Biochemist: The target is a HEAT repeat domain-containing protein from an Acidimicrobiaceae bacterium: MAGHVGDESSARASLTSDDPPSRCLALGALERLNSLSAPELRTALNDPSASVRRRALEITARRSDVNARCCLTDSDPSVAEAAAFAVGEQLDSEAARALIEMAERHDDALCRESAVAALGVLASSSDVDGEAILGCLIGAMNDKAQIRRRSLLGLFQFDDPQAQKAMEEALVDTDRQVRSIAADLLGVVD

The starting minibinder is: MSRSRRRPSSMRRRAREKLAEKLEEHFAEEKKDVEENLEDEEKEDAFERTERDFKFELKMILGG

In silico complex, binder last:
């Protein structure tokens, strides 16, 4: 087949293919070649195809030169979910408000779960409104079991009586895994 | 009162490692649940999301 330069040129041409799967493959190929530019990645985050936007977010999560914040309000739940993970992976403190909105109001439970997880990671940053995140995580203890479990891990990051109270209440949660996680978290503090 | 046990940053390293072991057990159980309860076409996405989330949780607990 063509050499490295030929592979790069062929992949770059496929970024404008009419076919979304071909555009996804092109993104992956250029990233593997260390040749996907920030402008090209940003264009892909705005692709009309949700599958291309989601693929672009998977790449963006591991990059420092392109942010994922704008995709948190994407109309496609799979894209919004991937954006929540990406901003958490990037430690993007500026995403905290949008993540709180997603965690509290998004219709899709996987989106709410990913937002809660990302907020837990951001909670250790001095650049965020810790009180707002804490309130959101406490409210998430009224959500589905999977979300309650993720919220407990975030609550554990806080040295705060409200977080302590929420974890203690989780000791009698209806879900076995939530009870188990709460007991483990409370058992490791001195 | 033991209320002073609130800050994860003050938690001893051994306690954090024990908590990471507990999360690993949860990860193993979640993988079994995916294998037992989802159709083959859904399993790869579910495994990938489960692994992604586990790594995220480890970073949160271990300070990575």
């Amino acid at each position: 087949m063509a050499g490295h330069v030929g592979d790069e040129s062929s992949a770059r041409a496929s970024l404008t293919s009419d076919d979304p799967p071909s555009r996804c493959l092109a993104l992956g190929a250029l990233e593997r070649l260390n040749s996907l530019s920030a402008p090209e990645l940003r264009t892909a985050l705005n692709d009309p195809s949700a599958s291309v936007r989601r693929r672009a977010l998977e790449i963006t999560a591991r990059r420092s030169d392109v942010n994922a914040r704008c995709c948190l309000t994407d109309s496609d739940p799979s894209v919004a979910e991937a954006a929540a993970f990406a901003v958490g992976e990037q430690l993007d403190s500026e995403a905290a408000r949008a993540l709180i909105e997603m965690a509290e109001r998004h219709d899709d439970a996987l989106c709410r779960e990913s937002a809660v997880a990302a907020l837990g990671v951001l909670a250790s940053s001095s650049d965020v409104d810790g009180e707002a995140i804490l309130g959101c995580l406490i409210g998430a203890m009224n959500d589905k079991a999977q979300i309650r479990r993720r919220s407990l891990l975030g609550l554990f990051q806080f040295d705060d009586p409200q977080a302590q109270k929420a974890m203690e209440e989780a000791l009698v949660d209806t879900d076995r895994q939530v009870r188990s996680i709460a007991a483990d978290l409370l058992g490791v503090v001195d | 009162m033991s209320r002073s046990r609130r800050r994860p940053s003050s938690m001893r390293r051994r306690a954090r490692e024990k908590l990471a072991e507990k999360l690993e057990e949860h990860f193993a159980e979640e993988k079994k649940d995916v294998e037992e309860n989802l159709e083959d076409e859904e399993k790869e996405d579910a495994f990938e999301r489960t692994e992604r989330d586990f790594k995220f949780e480890l970073k949160m607990i271990l300070g990575g």

Structural biologist: All the structures and outcomes we discuss are computed predictions, not measurements.

Biochemist: Take the replacement A15R, in the binder's first helix, where alanine rests against the target's V188. How does it fare?

Structural biologist: It is favored by the calculation and becomes the working design. Arginine keeps the V188 contact and adds a salt bridge to the target's D190, probably because it is long enough to reach a charge that alanine cannot.

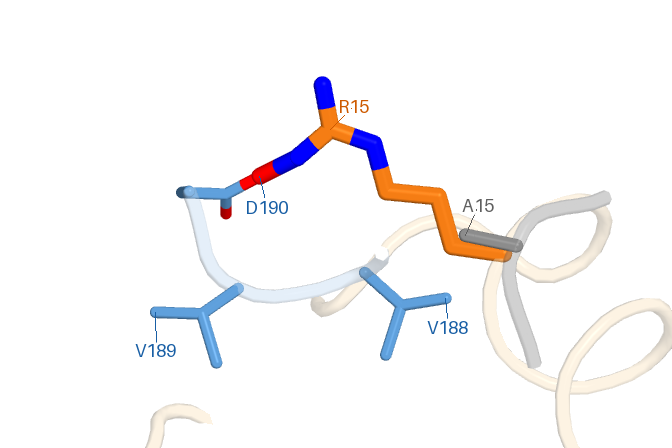
A15R beside target V188, V189 and D190, with the old side chain gray, the new one orange and the target's residues blue. These views use one predicted model apiece and draw its polar contacts as dashes; the description keeps to bonds found in a majority of the models.

Biochemist: What about R6M with H26N? The binder's R6, in a loop, hydrogen-bonds to the target backbone at A123, S125 and V128. Its H26, in the first helix, touches target S180 and I181 and hydrogen-bonds to D184.

Structural biologist: The pair is strongly disfavored, and no reliable bound arrangement emerges. Methionine cannot donate arginine's hydrogen bonds, and asparagine offers less surface than a ring. Either could matter.

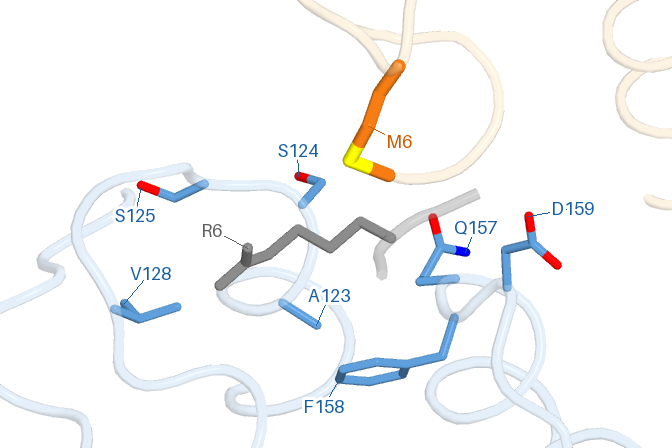
R6M, laid onto the earlier pose, near target A123, S125 and V128.

Biochemist: In the binder's second helix, R49 lies against the target's L110. What happens with R49H?

Structural biologist: The calculation strongly disfavors it, leaving the binder's placement uncertain. Histidine is shorter and mostly neutral, so it may be a poor partner for the acidic E81 and E113 nearby on the target.

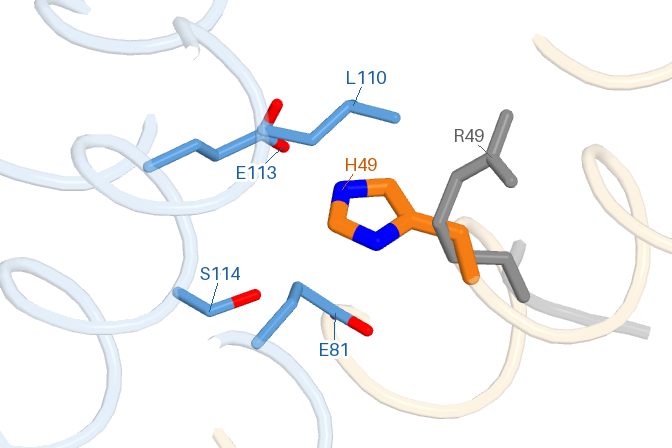
R49H with target E81, L110, E113 and S114.

Biochemist: And F56H? That second-helix phenylalanine sits among target F85, G88, E89, A117, A118 and V121.

Structural biologist: This variant is also heavily disfavored, with no trustworthy model of the complex. The patch is largely nonpolar, and its glycine and alanines leave room for a broad ring. A smaller, polar imidazole presumably fills it poorly.

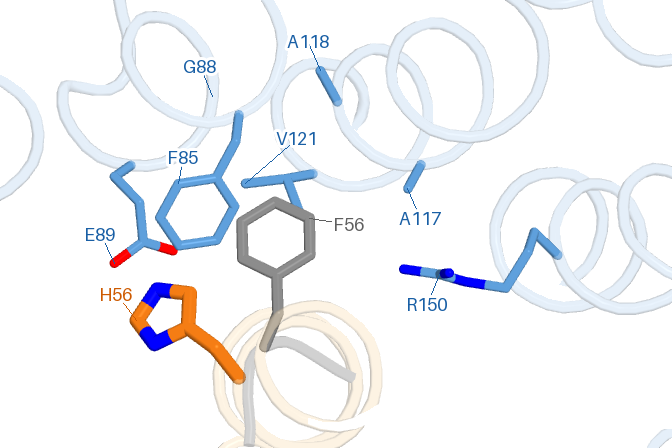
F56H among target F85, G88, E89, A117, A118 and V121.

Biochemist: Suppose L19Y is combined with R49Q. The binder's L19, in the first helix, contacts target F156, D184, L185 and V188, while R49 touches L110.

Structural biologist: Together they are strongly disfavored, and the binder cannot be placed with confidence. Tyrosine might crowd the leucine's site, and glutamine removes a positive charge, but this variant cannot separate those effects.

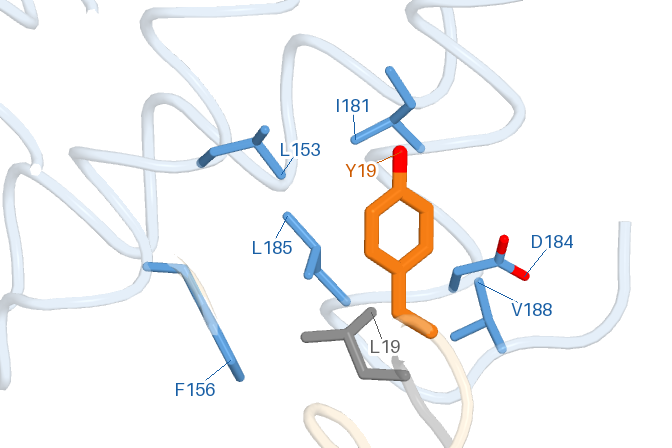
L19Y near target F156, D184, L185 and V188.

Biochemist: How about F56Y, adding a hydroxyl to the binder ring that lies between target F85 and V121?

Structural biologist: The calculation disfavors it. Tyrosine retains the ring's contacts and hydrogen-bonds to the target backbone at F85 and E89, while binder E30 gains a salt bridge to target R150. Those contacts don't explain the decline, though burying a hydroxyl may cost more than its bonds repay.

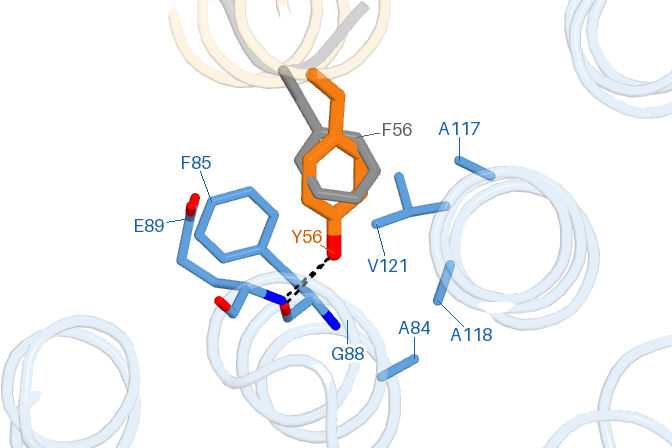
F56Y with target F85, G88, E89, A117 and V121.

Biochemist: What does R6G do? The binder's arginine there bonds to the backbone of target A123, S125 and V128.

Structural biologist: It is disfavored. Glycine makes no lasting contact, and the neighboring binder R5 loses a backbone hydrogen bond to target D159. The bridge from binder E30 to target R150 appears again, but apparently doesn't make up for the looser loop.

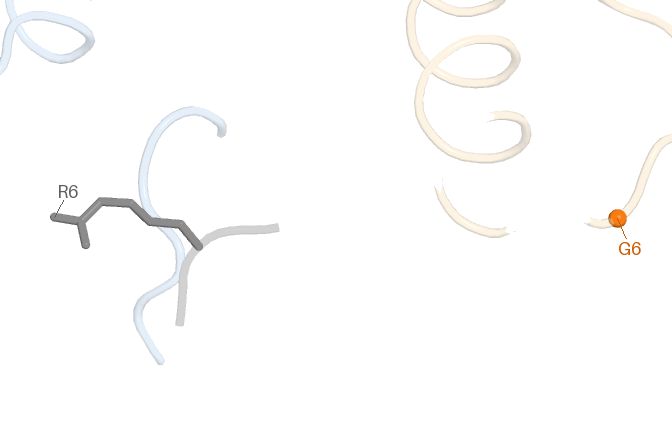
R6G, with the old binder laid onto the new pose and no target residue close enough to draw.

Biochemist: Consider R52M in the second helix. Binder R52 forms a salt bridge with target E81 and leans on F85, but is also near the like charge of target R54.

Structural biologist: The calculation comes out strongly against it and finds no dependable binding position. Methionine would remove the repulsion but also the salt bridge, which suggests the charge does more good than harm here.

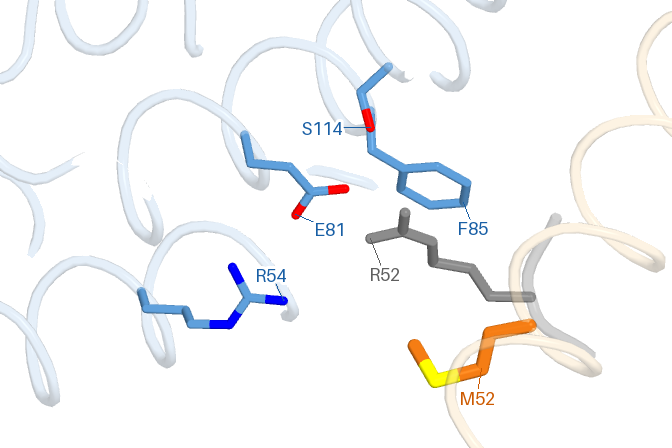
R52M, laid onto the earlier pose, near target R54, E81 and F85.

Biochemist: In the first helix, binder E29 pairs with target R176. What comes of E29S?

Structural biologist: It is strongly disfavored, and the modelled complex becomes unreliable. Serine has neither the reach nor the charge for that bridge. It also supports helices less well, which could add to the loss.

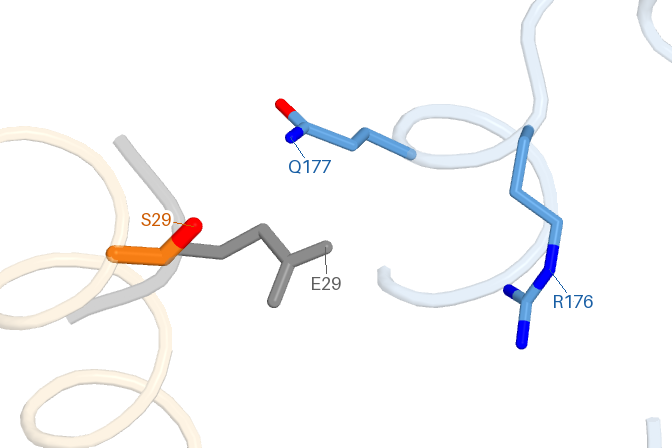
E29S beside target R176 and Q177.

Biochemist: Now take R6G with D53M. Binder R6 has its backbone bonds around target A123. Binder D53, in the second helix, bridges to target R150 but sits close to the negative E113.

Structural biologist: This combination is favored by the calculation, and both replacements enter the working design. G6 again has no steady contact, while M53 nestles against target F85, E113, S114, A117 and R150. The binder shifts: its E30 pairs with target R150, its M60 gains a backbone hydrogen bond with Q157, and its I61 meets L153. Its R5 and R7 lose contacts with target D159 and F156, respectively.

Since R6G alone is disfavored, the gain points to D53M. Methionine probably helps by removing the repulsion with target E113 and covering more surface.

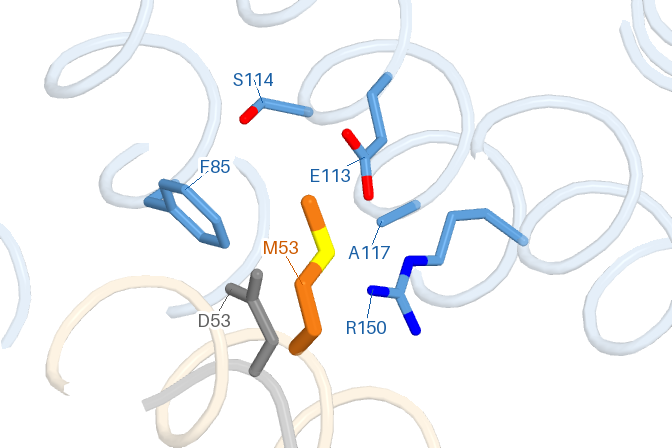
D53M among target F85, E113, S114, A117 and R150.

Biochemist: What about H26F? The binder's histidine touches target S180 and I181 and hydrogen-bonds to D184.

Structural biologist: The calculation favors it, so it joins the working design. F26 lies against target R149, Q177 and I181, and the binder moves again. Binder K22 now hydrogen-bonds to target S180, and binder R15 touches G187. Some contacts go: binder L19 with target F156, E30 with R150, and D33 with Q177. A nonpolar ring plausibly suits the isoleucine and the hydrocarbon stems of the arginine and glutamine.

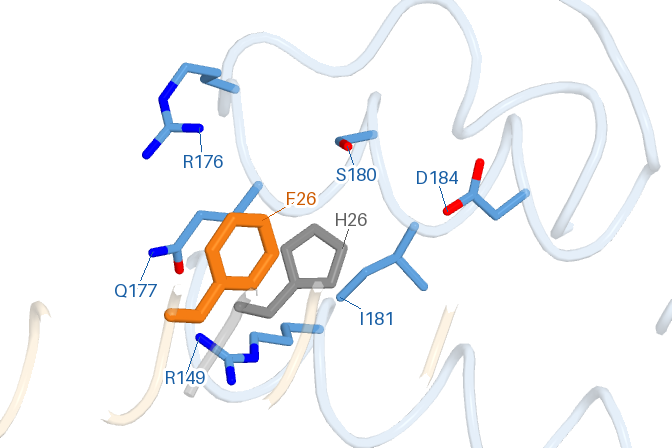
H26F near target R149, Q177, S180, I181 and D184.

Biochemist: Binder T50, in the second helix, has no persistent contact with the target. How does T50L do?

Structural biologist: It is neither favored nor disfavored, and the working design stays as it is. Leucine doesn't engage the target either, which likely explains the tie. Elsewhere, gains such as binder E29 bonding to target Q177 accompany losses such as binder M60 leaving A117.

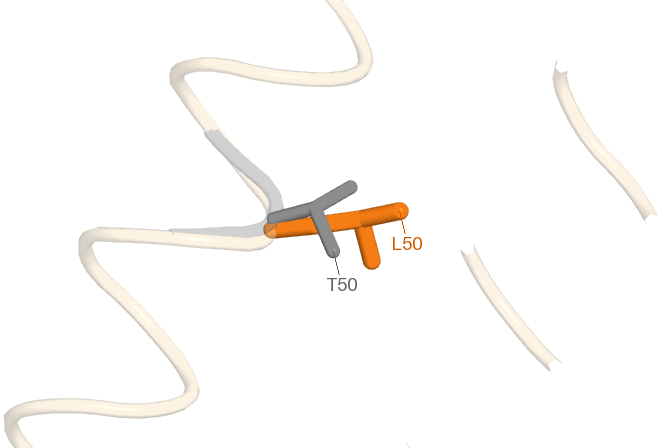
T50L, with no target residue close enough to draw.

Biochemist: And K59R, further along that helix, where the binder's lysine touches target V121?

Structural biologist: The calculation is about indifferent, so lysine stays. Arginine keeps V121 and also reaches target L91, but the extra contact seems to add little. Either long, basic side chain appears to serve.

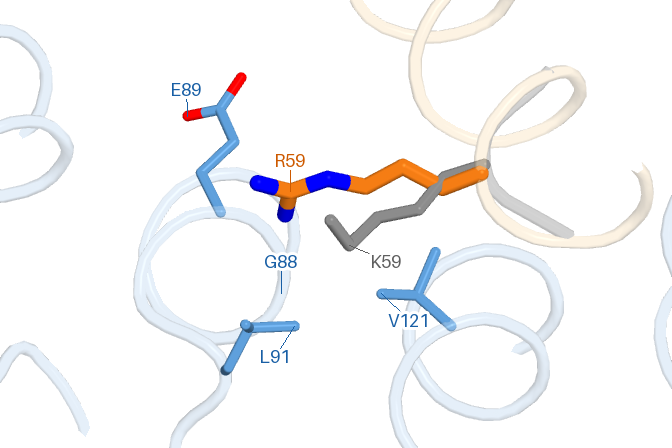
K59R with target G88, E89, L91 and V121.

Biochemist: What of K22Q with R49E? Binder K22 hydrogen-bonds to target S180 and forms a salt bridge with D184. In the working design, binder R49 bridges to target E81 and E113, hydrogen-bonds to S114, and lies along F85 and L110.

Structural biologist: They are strongly disfavored, with no credible docked structure. Glutamate at 49 would face acidic residues, and glutamine at 22 gives up a salt bridge. Both are plausible causes, and I can't apportion the loss.

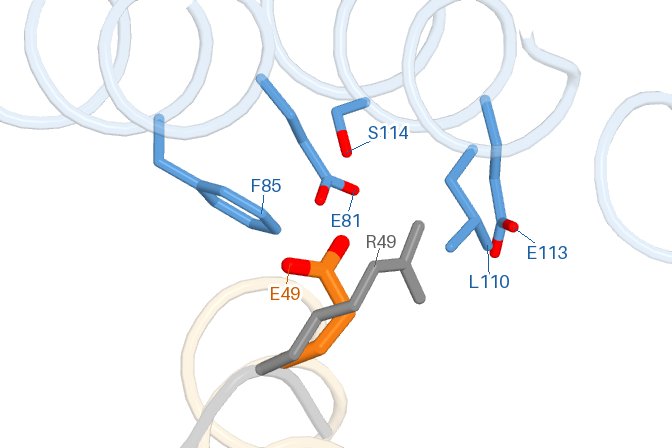
R49E, laid onto the earlier pose, near target E81, F85, L110, E113 and S114.

Biochemist: How does R49H fare with F56T? Binder R49 has those bridges to target E81 and E113, and binder F56 covers the patch around target F85, A117 and V121.

Structural biologist: The variant is disfavored, although this time a histidine at 49 comes with a bound model. It hydrogen-bonds to target E81 and E113 in place of the salt bridges, while T56 touches only A117. Binder R52 loses its bridge to target E89, and binder M53 leaves F85. New first-helix contacts with target Q146, Q177 and S180 evidently don't compensate. Weaker charge pairing and an underfilled patch may both contribute.

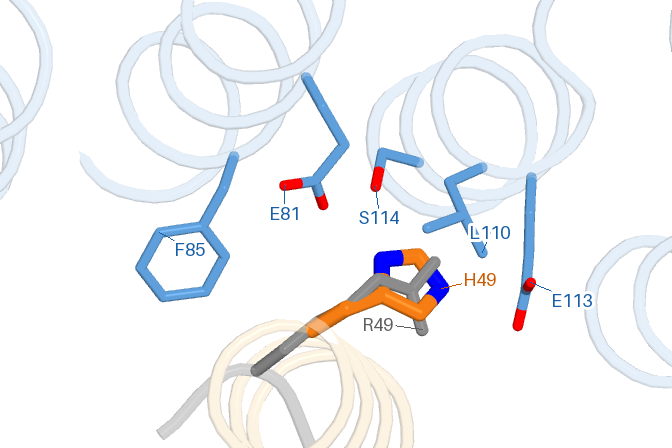
R49H near target E81, F85, L110, E113 and S114.

Biochemist: Which design comes out best overall?

Structural biologist: The one carrying R6G, A15R, H26F and D53M. It is strongly favored over the start, and its interface is predicted with confidence: MSRSRGRPSSMRRRRREKLAEKLEEFFAEEKKDVEENLEDEEKEDAFERTERMFKFELKMILGG

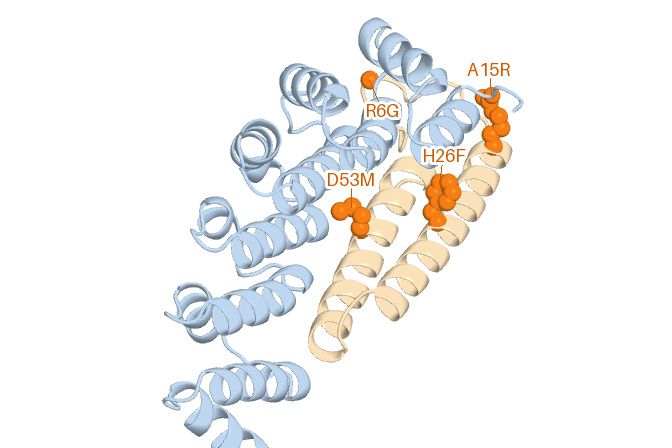
The whole final complex, with the target pale blue, the binder pale orange and the side chains that differ from the start as orange spheres.

Biochemist: So what does this target want from a binder?

Structural biologist: The predictions favor two helices presenting nonpolar side chains bordered by matching charges. On the binder's second helix, they favor phenylalanine at 56 and methionine at 53, over target F85 and A117, with M60 alongside on V121 and L153. Arginines at binder 49 and 52 meet the target's acidic E81, E113 and E89. Binder E57 pairs with target R149 and R150, though no variant tests it.

On the first helix, they favor phenylalanine at 26 against target I181 and glutamate at 29 opposite R176. Binder L19, L23 and K22 complete that side, covering target L153, I181 and L185 and pairing with D184, though none is changed alone. Arginine is preferred to alanine at binder 15, even if its bridge to target D190 is absent from the final model.

The calculation disfavors polar or smaller side chains at binder 56, loss of the charge at 29, 49 or 52, and glycine at 6 on its own. Acidic residues facing target E113 also look worth avoiding, while leucine at binder 50 and arginine at 59 bring no predicted benefit.